# Side-chain changes in a minibinder for a Gemella DUF1507 protein

The surface covered by the binder was a largely helical face of a DUF1507 family protein from Gemella. It combined an early, lysine-rich stretch of the chain with a later one bearing hydrophobic and acidic side chains. The binder was a helical miniprotein of 91 residues.

Target sequence: MQDNIFSIKVKNKIEKDIKKIEDLIEAQLSLRKYRECPLYQDVIDTHIYGISKELELAVEVGLLPKKYSNTVLEELENKLNNMYLNLEQKVSK

Starting binder: MSKFERIVEKLFRPLRGLGFSKEQESVVKKLLKAFLKYLLDDIDDEEFRSSIKEILSGVSREDRRDIFSKFGGASPAVAAVFAIMWQFFQQ

Folding the sequences together gives this model.
């Protein structure tokens, strides 16, 4: 029971962090100045790095299964790639 | 021992052989506790950053450098966590 509560909390934290990245990318792709700003891209990359390391540590201390971490990272990568691809298509129209 | 404290000990165990003083161990444990609270969503980004700054503000610049230089001997996950905390401290 105690393990489920901590696991749920960590999962919620990861979901919040992913949402922050999504919001940053949506803002980046909506504004030319952000698309061309290396500092803004560094902020996004730092958040992605942070999520990967939060997952890695959570797995190491037994709060999350490794399979869950791999699934989240794969889904995150796919989602982010789709966000960039979809917006590029819309801009070209 | 509580689940929280067991996890902190799991995080700290790989660090025992790195030559931290008793005062440095106290700082490291405080940092690990703050990170675990952050990971459990018990504190937000700003609360986490403030906790790191408060913990490290009482530590000399030389001791801060010494503490963070020793994480090369830690597990990759723990070393990465301390790199994240160092970045939060710099902000």
């Amino acid at each position: 029971m105690q393990d489920n509560i901590f696991s749920i909390k960590v999962k919620n934290k990861i979901e919040k962090d992913i949402k922050k990245i999504e919001d940053l990318i949506e803002a980046q792709l909506s504004l030319r100045k952000y698309r061309e700003c290396p500092l803004y891209q560094d902020v996004i990359d730092t958040h992605i790095y942070g999520i990967s390391k939060e997952l890695e540590l959570a797995v190491e201390v037994g709060l999350l299964p490794k399979k869950y971490s791999n699934t989240v990272l794969e889904e995150l990568e796919n989602k982010l790639n789709n966000m960039y691809l979809n917006l590029e298509q819309k801009v070209s129209k | 021992m509580s689940k929280f404290e067991r996890i902190v000990e799991k995080l700290f165990r790989p660090l025992r052989g790195l030559g931290f003083s008793k005062e440095q161990e106290s700082v490291v444990k405080k940092l690990l506790k703050a990170f675990l609270k952050y990971l459990l969503d018990d504190i937000d980004d700003e609360e986490f950053r403030s906790s790191i700054k408060e913990i490290l503000s009482g530590v000399s610049r030389e001791d801060r450098r010494d503490i963070f230089s020793k994480f090369g001997g830690a597990s990759p996950a723990v070393a990465a966590v301390f790199a994240i905390m160092w970045q939060f401290f710099q902000q």

All structures and binding outcomes here were computed, and none came from an experiment. Each variant was made from the running best, initially the starting binder, and compared with it. Changes always refer to binder residues.

## L40T

L40, in the binder's second helix, lay against target F6 and K9. With threonine there, predicted affinity decreased sharply, and the complex could not be modelled reliably. Threonine is shorter, more polar and less suited to a helix than leucine, so it probably covered the F6 ring poorly.

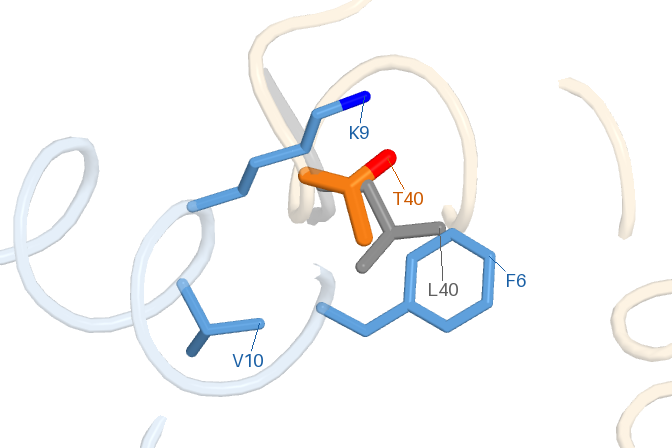
L40T beside target F6, K9 and V10, with the old side chain in gray, the new one in orange and target residues in blue. In every panel, a dashed line is a polar contact in that particular model; only those that persist from model to model count as bonds in the text.

## L40D

The next variant replaced the same leucine, the neighbor of target F6 and K9, with aspartate. Predicted affinity again decreased greatly, leaving the binder's placement uncertain. Although aspartate could in principle pair with K9, both substitutions suggested that this spot needed nonpolar surface. Leucine stayed.

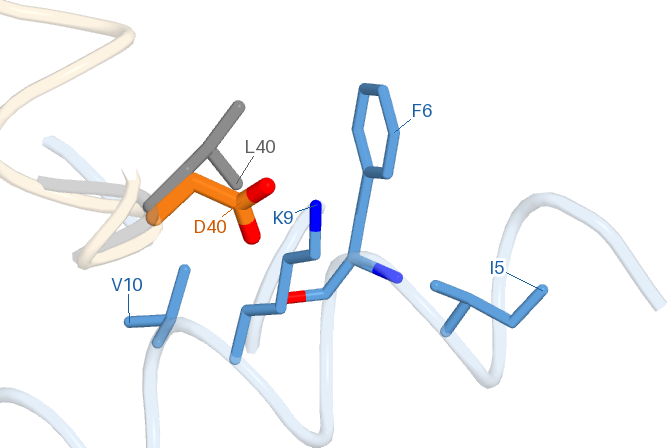
L40D laid onto the earlier design's pose, near target I5, F6, K9 and V10.

## F4Y

F4, in the binder's first helix, also rested on target F6. Changing it to tyrosine decreased predicted affinity. Y4 had no consistent partner on the target. Elsewhere, binder Y38 lost its hydrogen bond to target K13, and binder V81 and I84 lost contact with target L57 and K53, respectively. The added hydroxyl may have displaced the ring and shifted the binder, so F4 was kept.

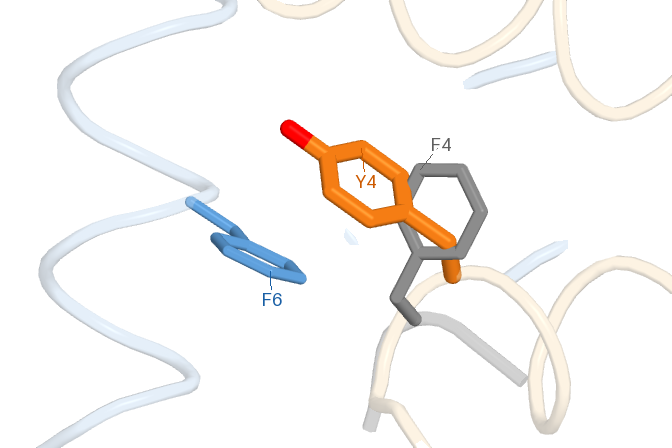
F4Y next to target F6.

## Y38E/V78D/A80L

Y38, in the second helix, leaned on target K13 and hydrogen-bonded to it. In the fifth helix, V78 grazed target L57 and E60, while A80 met target K53. Together, the three changes brought a large decrease in predicted affinity and no trustworthy complex. Removing the aromatic ring, placing an acid near L57 and E60, or crowding K53 could each have contributed. None of the changes was retained.

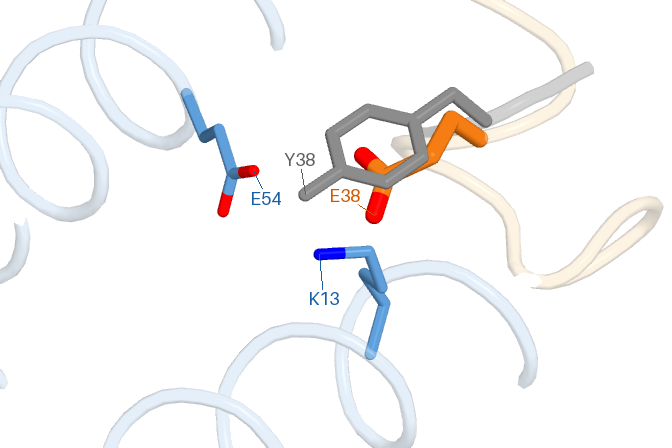
Y38E laid onto the earlier design's pose, with target K13 and E54.

## L39G

Binder L39 reached from the second helix to target V10 and E54, linking the two stretches of the site. When it became glycine, predicted affinity decreased steeply and the binding arrangement was no longer well defined. Losing the whole side chain probably left a cavity, and glycine's flexibility may also have loosened the helix.

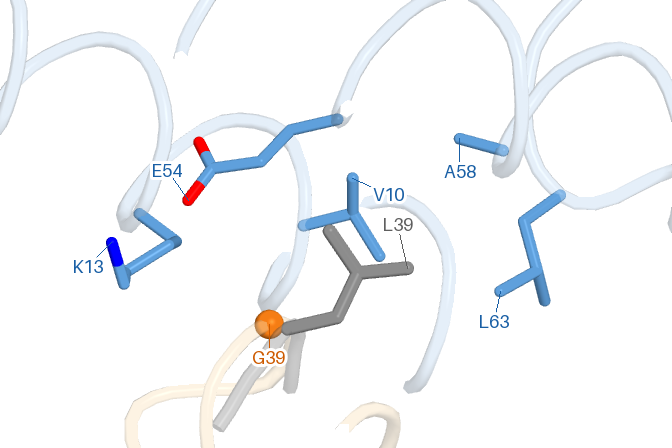
L39G laid onto the earlier design's pose, among target V10, K13, E54, A58 and L63.

## I84Y

I84, in the binder's fifth helix, touched target K53. Tyrosine at this position increased predicted affinity. The ring kept the K53 contact and extended to target Y49 and G50. Because glycine has no side chain, G50 probably left an open patch of helix on which a flat ring could lie.

Binder F35 also gained contact with target E54, while the hydrogen bond from binder Y38 to target K13 and the contact of binder A77 with target L57 disappeared. The I84Y variant became the running best.

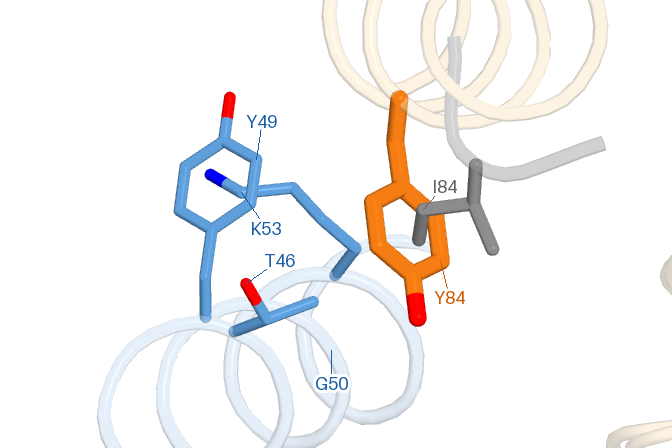
I84Y with target T46, Y49, G50 and K53.

## F4Y with Y84 in place

Binder F4 still lay against target F6 when tyrosine was tried on the new background. The result was a decrease in predicted affinity. Y4 once more failed to hold a contact, and binder I7 and K10 drew away from target L63 and V61, respectively. Seeing this on both backgrounds strengthened the inference that the hydroxyl suited this nonpolar corner poorly.

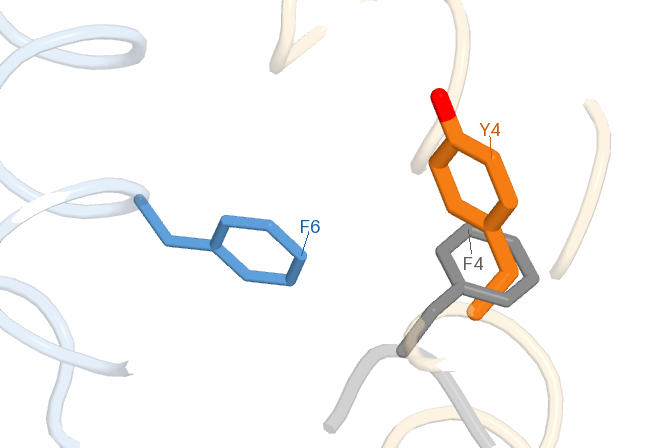
F4Y in the Y84-containing binder, beside target F6.

## L39I/D41E/V81T

In the running best, L39 contacted target V10, E54 and A58. D41, in the loop after the second helix, touched target K13 and formed a salt bridge with K16. V81, in the fifth helix, met target L57.

Conservative as these changes looked, predicted affinity decreased greatly, and no dependable model of the complex emerged. Isoleucine branches closer to the backbone than leucine, glutamate moves the charge outward, and threonine puts a hydroxyl where valine has a methyl group. Their separate costs could not be resolved, and all were dropped.

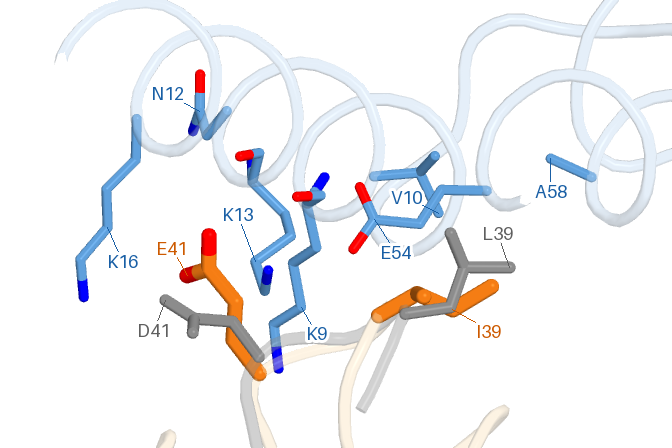
L39I and D41E amid target K9, V10, K13, K16, E54 and A58.

## G58S

G58 sat in the binder's third helix and made no regular contact with the target. Serine left predicted affinity essentially unchanged. It too stayed clear of the target, which probably explained the lack of effect. The running best kept its glycine.

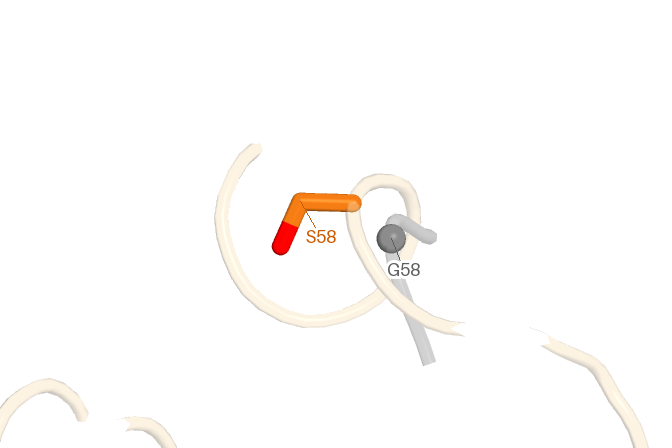
G58S, with no target residue near enough to be drawn.

## K3R/A77F/V81A

K3, in the first helix, touched target D3 and F6 and formed a salt bridge with D3. In the fifth helix, A77 lay against target E56 and E60, and V81 against target L57. A large decrease in predicted affinity followed the triple change, and the binder could not be positioned with confidence. Arginine preserved the charge, but phenylalanine may have been too large for the space at 77, and alanine offered L57 less cover. No single change could be blamed, and the variant was set aside.

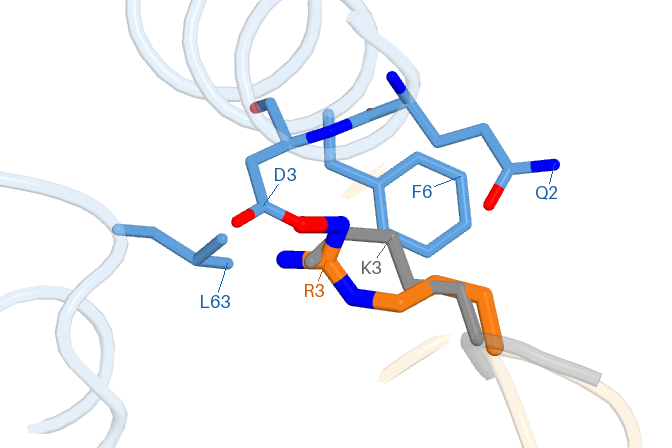
K3R near target Q2, D3, F6 and L63.

## L39K/S75D/A80H

L39 contacted target V10, E54 and A58. S75, in a loop before the fifth helix, hydrogen-bonded to target E60, and A80 brushed target K53 and E56. Predicted affinity decreased heavily for this variant, whose bound arrangement remained uncertain. Lysine brought charge toward the hydrophobic V10, aspartate set a negative charge beside E60, and histidine added bulk. Any of these might have been costly, and none was carried forward.

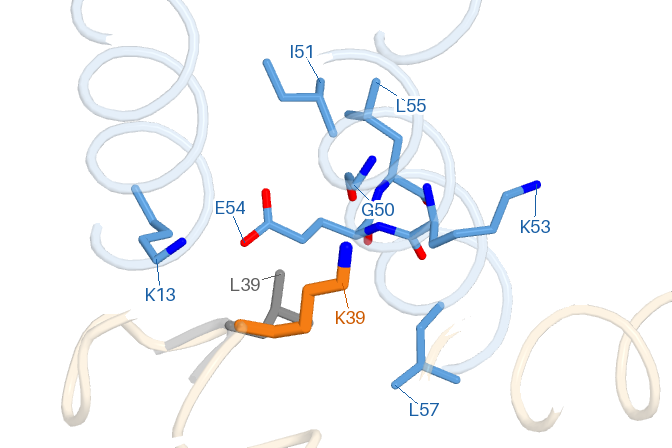
L39K laid onto the earlier design's pose, with target residues including K13, K53, E54 and L57.

## D41G

This change removed the loop side chain that touched target K13 and paired with target K16. Predicted affinity stayed about the same. G41 only skimmed K13, the salt bridge was gone, and binder K10 lost a hydrogen bond to the backbone of target V61. The bridge apparently contributed little, as is common for ion pairs that compete with water. With no gain, D41 remained.

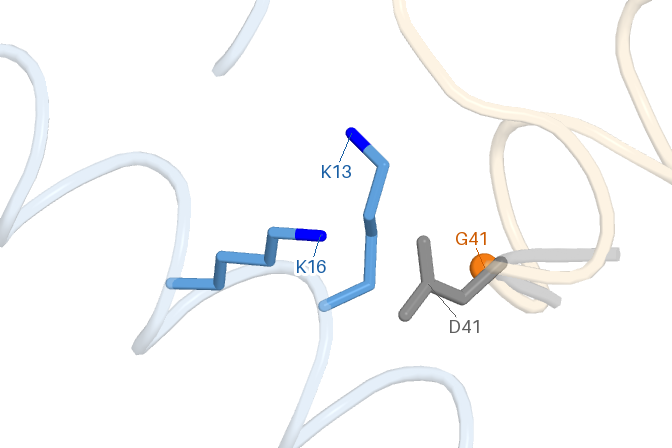
D41G beside target K13 and K16.

## K3Y

Binder K3, which paired with target D3 and touched target F6, was next replaced by tyrosine. Here predicted affinity decreased. Y3 lay against target F6 and L63 but gave up the salt bridge. The hydrogen bond from binder K10 to the target V61 backbone also disappeared, as did the contact of binder L40 with target K9. The new aromatic contact apparently did not make up for these losses, so lysine was retained.

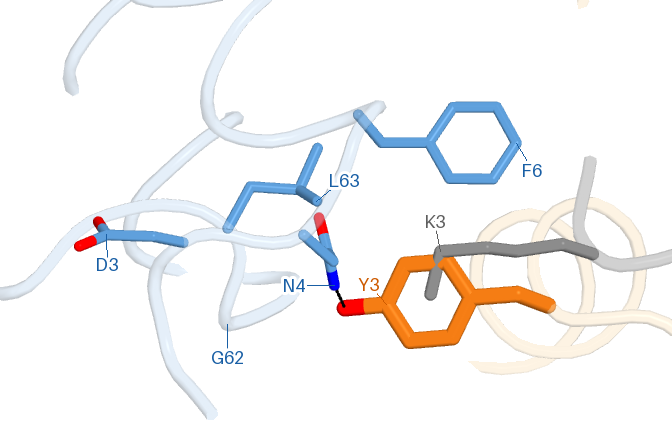
K3Y with target D3, N4, F6, G62 and L63.

## K3E/D41S/V81A

Before these changes, binder K3 met target D3 and F6, binder D41 met target K13 and K16, and binder V81 met target L57. The combination decreased predicted affinity. E3 still touched F6 and hydrogen-bonded to target N4, S41 only grazed target K9 and K13, and A81 no longer held a contact. Binder Y38 regained its hydrogen bond to target K13, while binder Y84 left target K53.

Since D41G had been tolerated, the charge reversal near D3 and the lost L57 contact were the likelier causes, though neither was tested alone. The running best did not change.

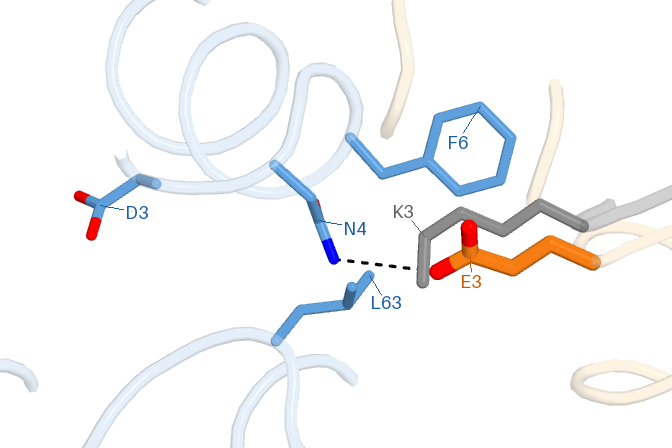
K3E near target D3, N4, F6 and L63.

## D45F/A80G/W86R

D45, in the third helix, formed a salt bridge with target K20. In the fifth helix, A80 lightly touched target K53 and E56, and W86 had no lasting contact with the target. With all three replaced, predicted affinity increased greatly.

F45 traded the salt bridge for contact with target T46 and H47. G80 brushed target Y49 and K53, and R86 stayed off the interface. Binder V81 now reached target K53 and binder Y84 reached target T46, although binder I7 lost target L63 and binder L39 lost target A58.

The new ring may have extended the buried surface, while glycine may have let the fifth helix settle closer. The contacts suggested no role for R86, and the gain could only be credited to the set. This variant became the running best.

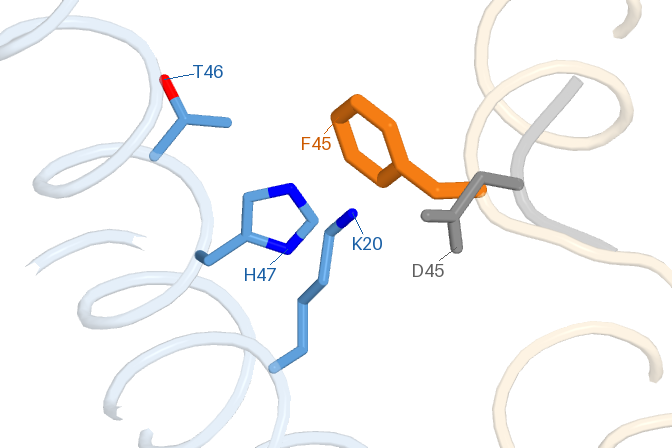
D45F with target K20, T46 and H47.

## F35E/Y38W/L39Q

All three positions lay in the second helix. F35 contacted target K53, E54 and L57. Y38 touched target K13 and E54 and hydrogen-bonded to K13, while L39 met target V10 and E54. The changes caused a steep decrease in predicted affinity and left no credible binding arrangement. An acid beside E54 and L57, a larger ring lacking tyrosine's hydroxyl, and an amide facing V10 probably disrupted the middle of the interface between them. All were discarded.

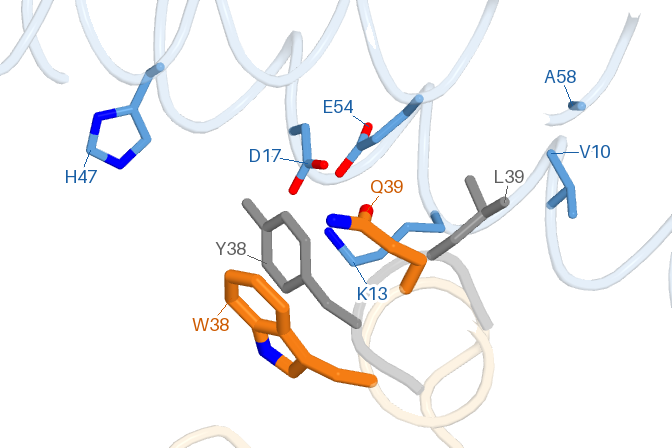
L39Q and Y38W among target V10, K13, D17, H47, E54 and A58.

## L11Y

L11, in the first helix, rested against target L57 and V61. Predicted affinity decreased when it became tyrosine. Y11 kept both contacts and added target E60. Binder Y38 gained a hydrogen bond to target E54, and binder L39 reached target L57 and A58. However, binder F45 lost target T46 and H47, and binder S75 lost its hydrogen bond to E60. The larger ring may have tilted the binder, gaining contact nearby at the expense of the far end. Leucine was kept.

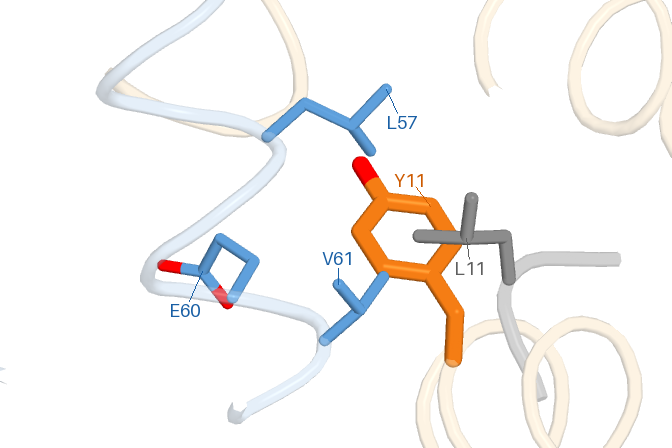
L11Y against target L57, E60 and V61.

## L40F/F45M/Y84A

Binder L40 touched target F6, binder F45 lay on target T46 and H47, and binder Y84 spanned target T46, Y49, G50 and K53. For this variant, the decrease in predicted affinity was large. F40 spread across target F6, K9, V10 and L63, and binder F88 gained target T46, but M45 only grazed H47 and A84 retained only Y49. Losing both rings near T46 probably outweighed the added contact, although F40 itself could also have been unfavorable. The variant was not adopted.

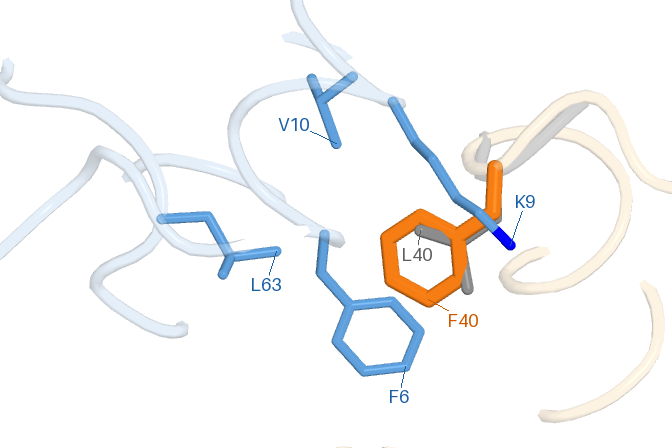
L40F with target F6, K9, V10 and L63.

## The final design and what the target favored

The best design overall carried D45F/A80G/I84Y/W86R. Its predicted affinity was far higher than that of the starting binder, and its interface was modelled with confidence.

Final binder: MSKFERIVEKLFRPLRGLGFSKEQESVVKKLLKAFLKYLLDDIDFEEFRSSIKEILSGVSREDRRDIFSKFGGASPAVAGVFAYMRQFFQQ

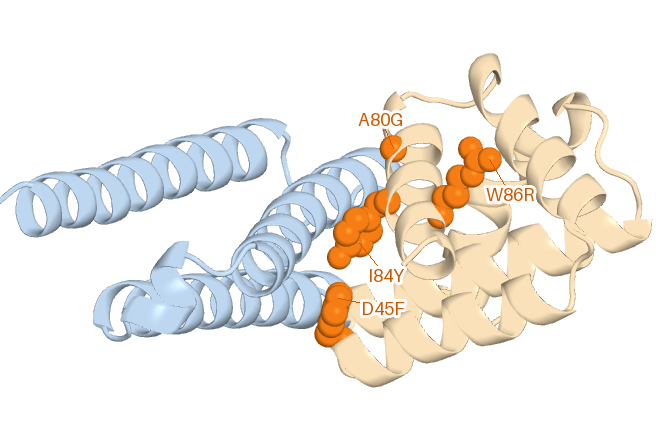
The final complex, with the target in pale blue, the binder in pale orange and side chains that differ from the start as orange spheres.

The predictions favored a hydrophobic center, with binder F4 and L40 against target F6, L39 against target V10 and E54, and L11 against target L57 and V61. Binder I7, F35, Y38 and V81 completed this surface, although their individual importance was not isolated. Toward target T46, H47, Y49 and G50, the predictions favored aromatic side chains: tyrosine at binder position 84, supported by a single change, and phenylalanine at 45, supported only together with G80 and R86.

At the rim, lysine was preferred to tyrosine at binder position 3, even though its salt bridge to target D3 was absent from the final model. The bridge from binder D41 to target K16 appeared dispensable. The predictions argued against small polar residues at 40, glycine at 39 and tyrosine at 4 or 11 and, less directly, against adding polarity or charge at 35, 39 or 81.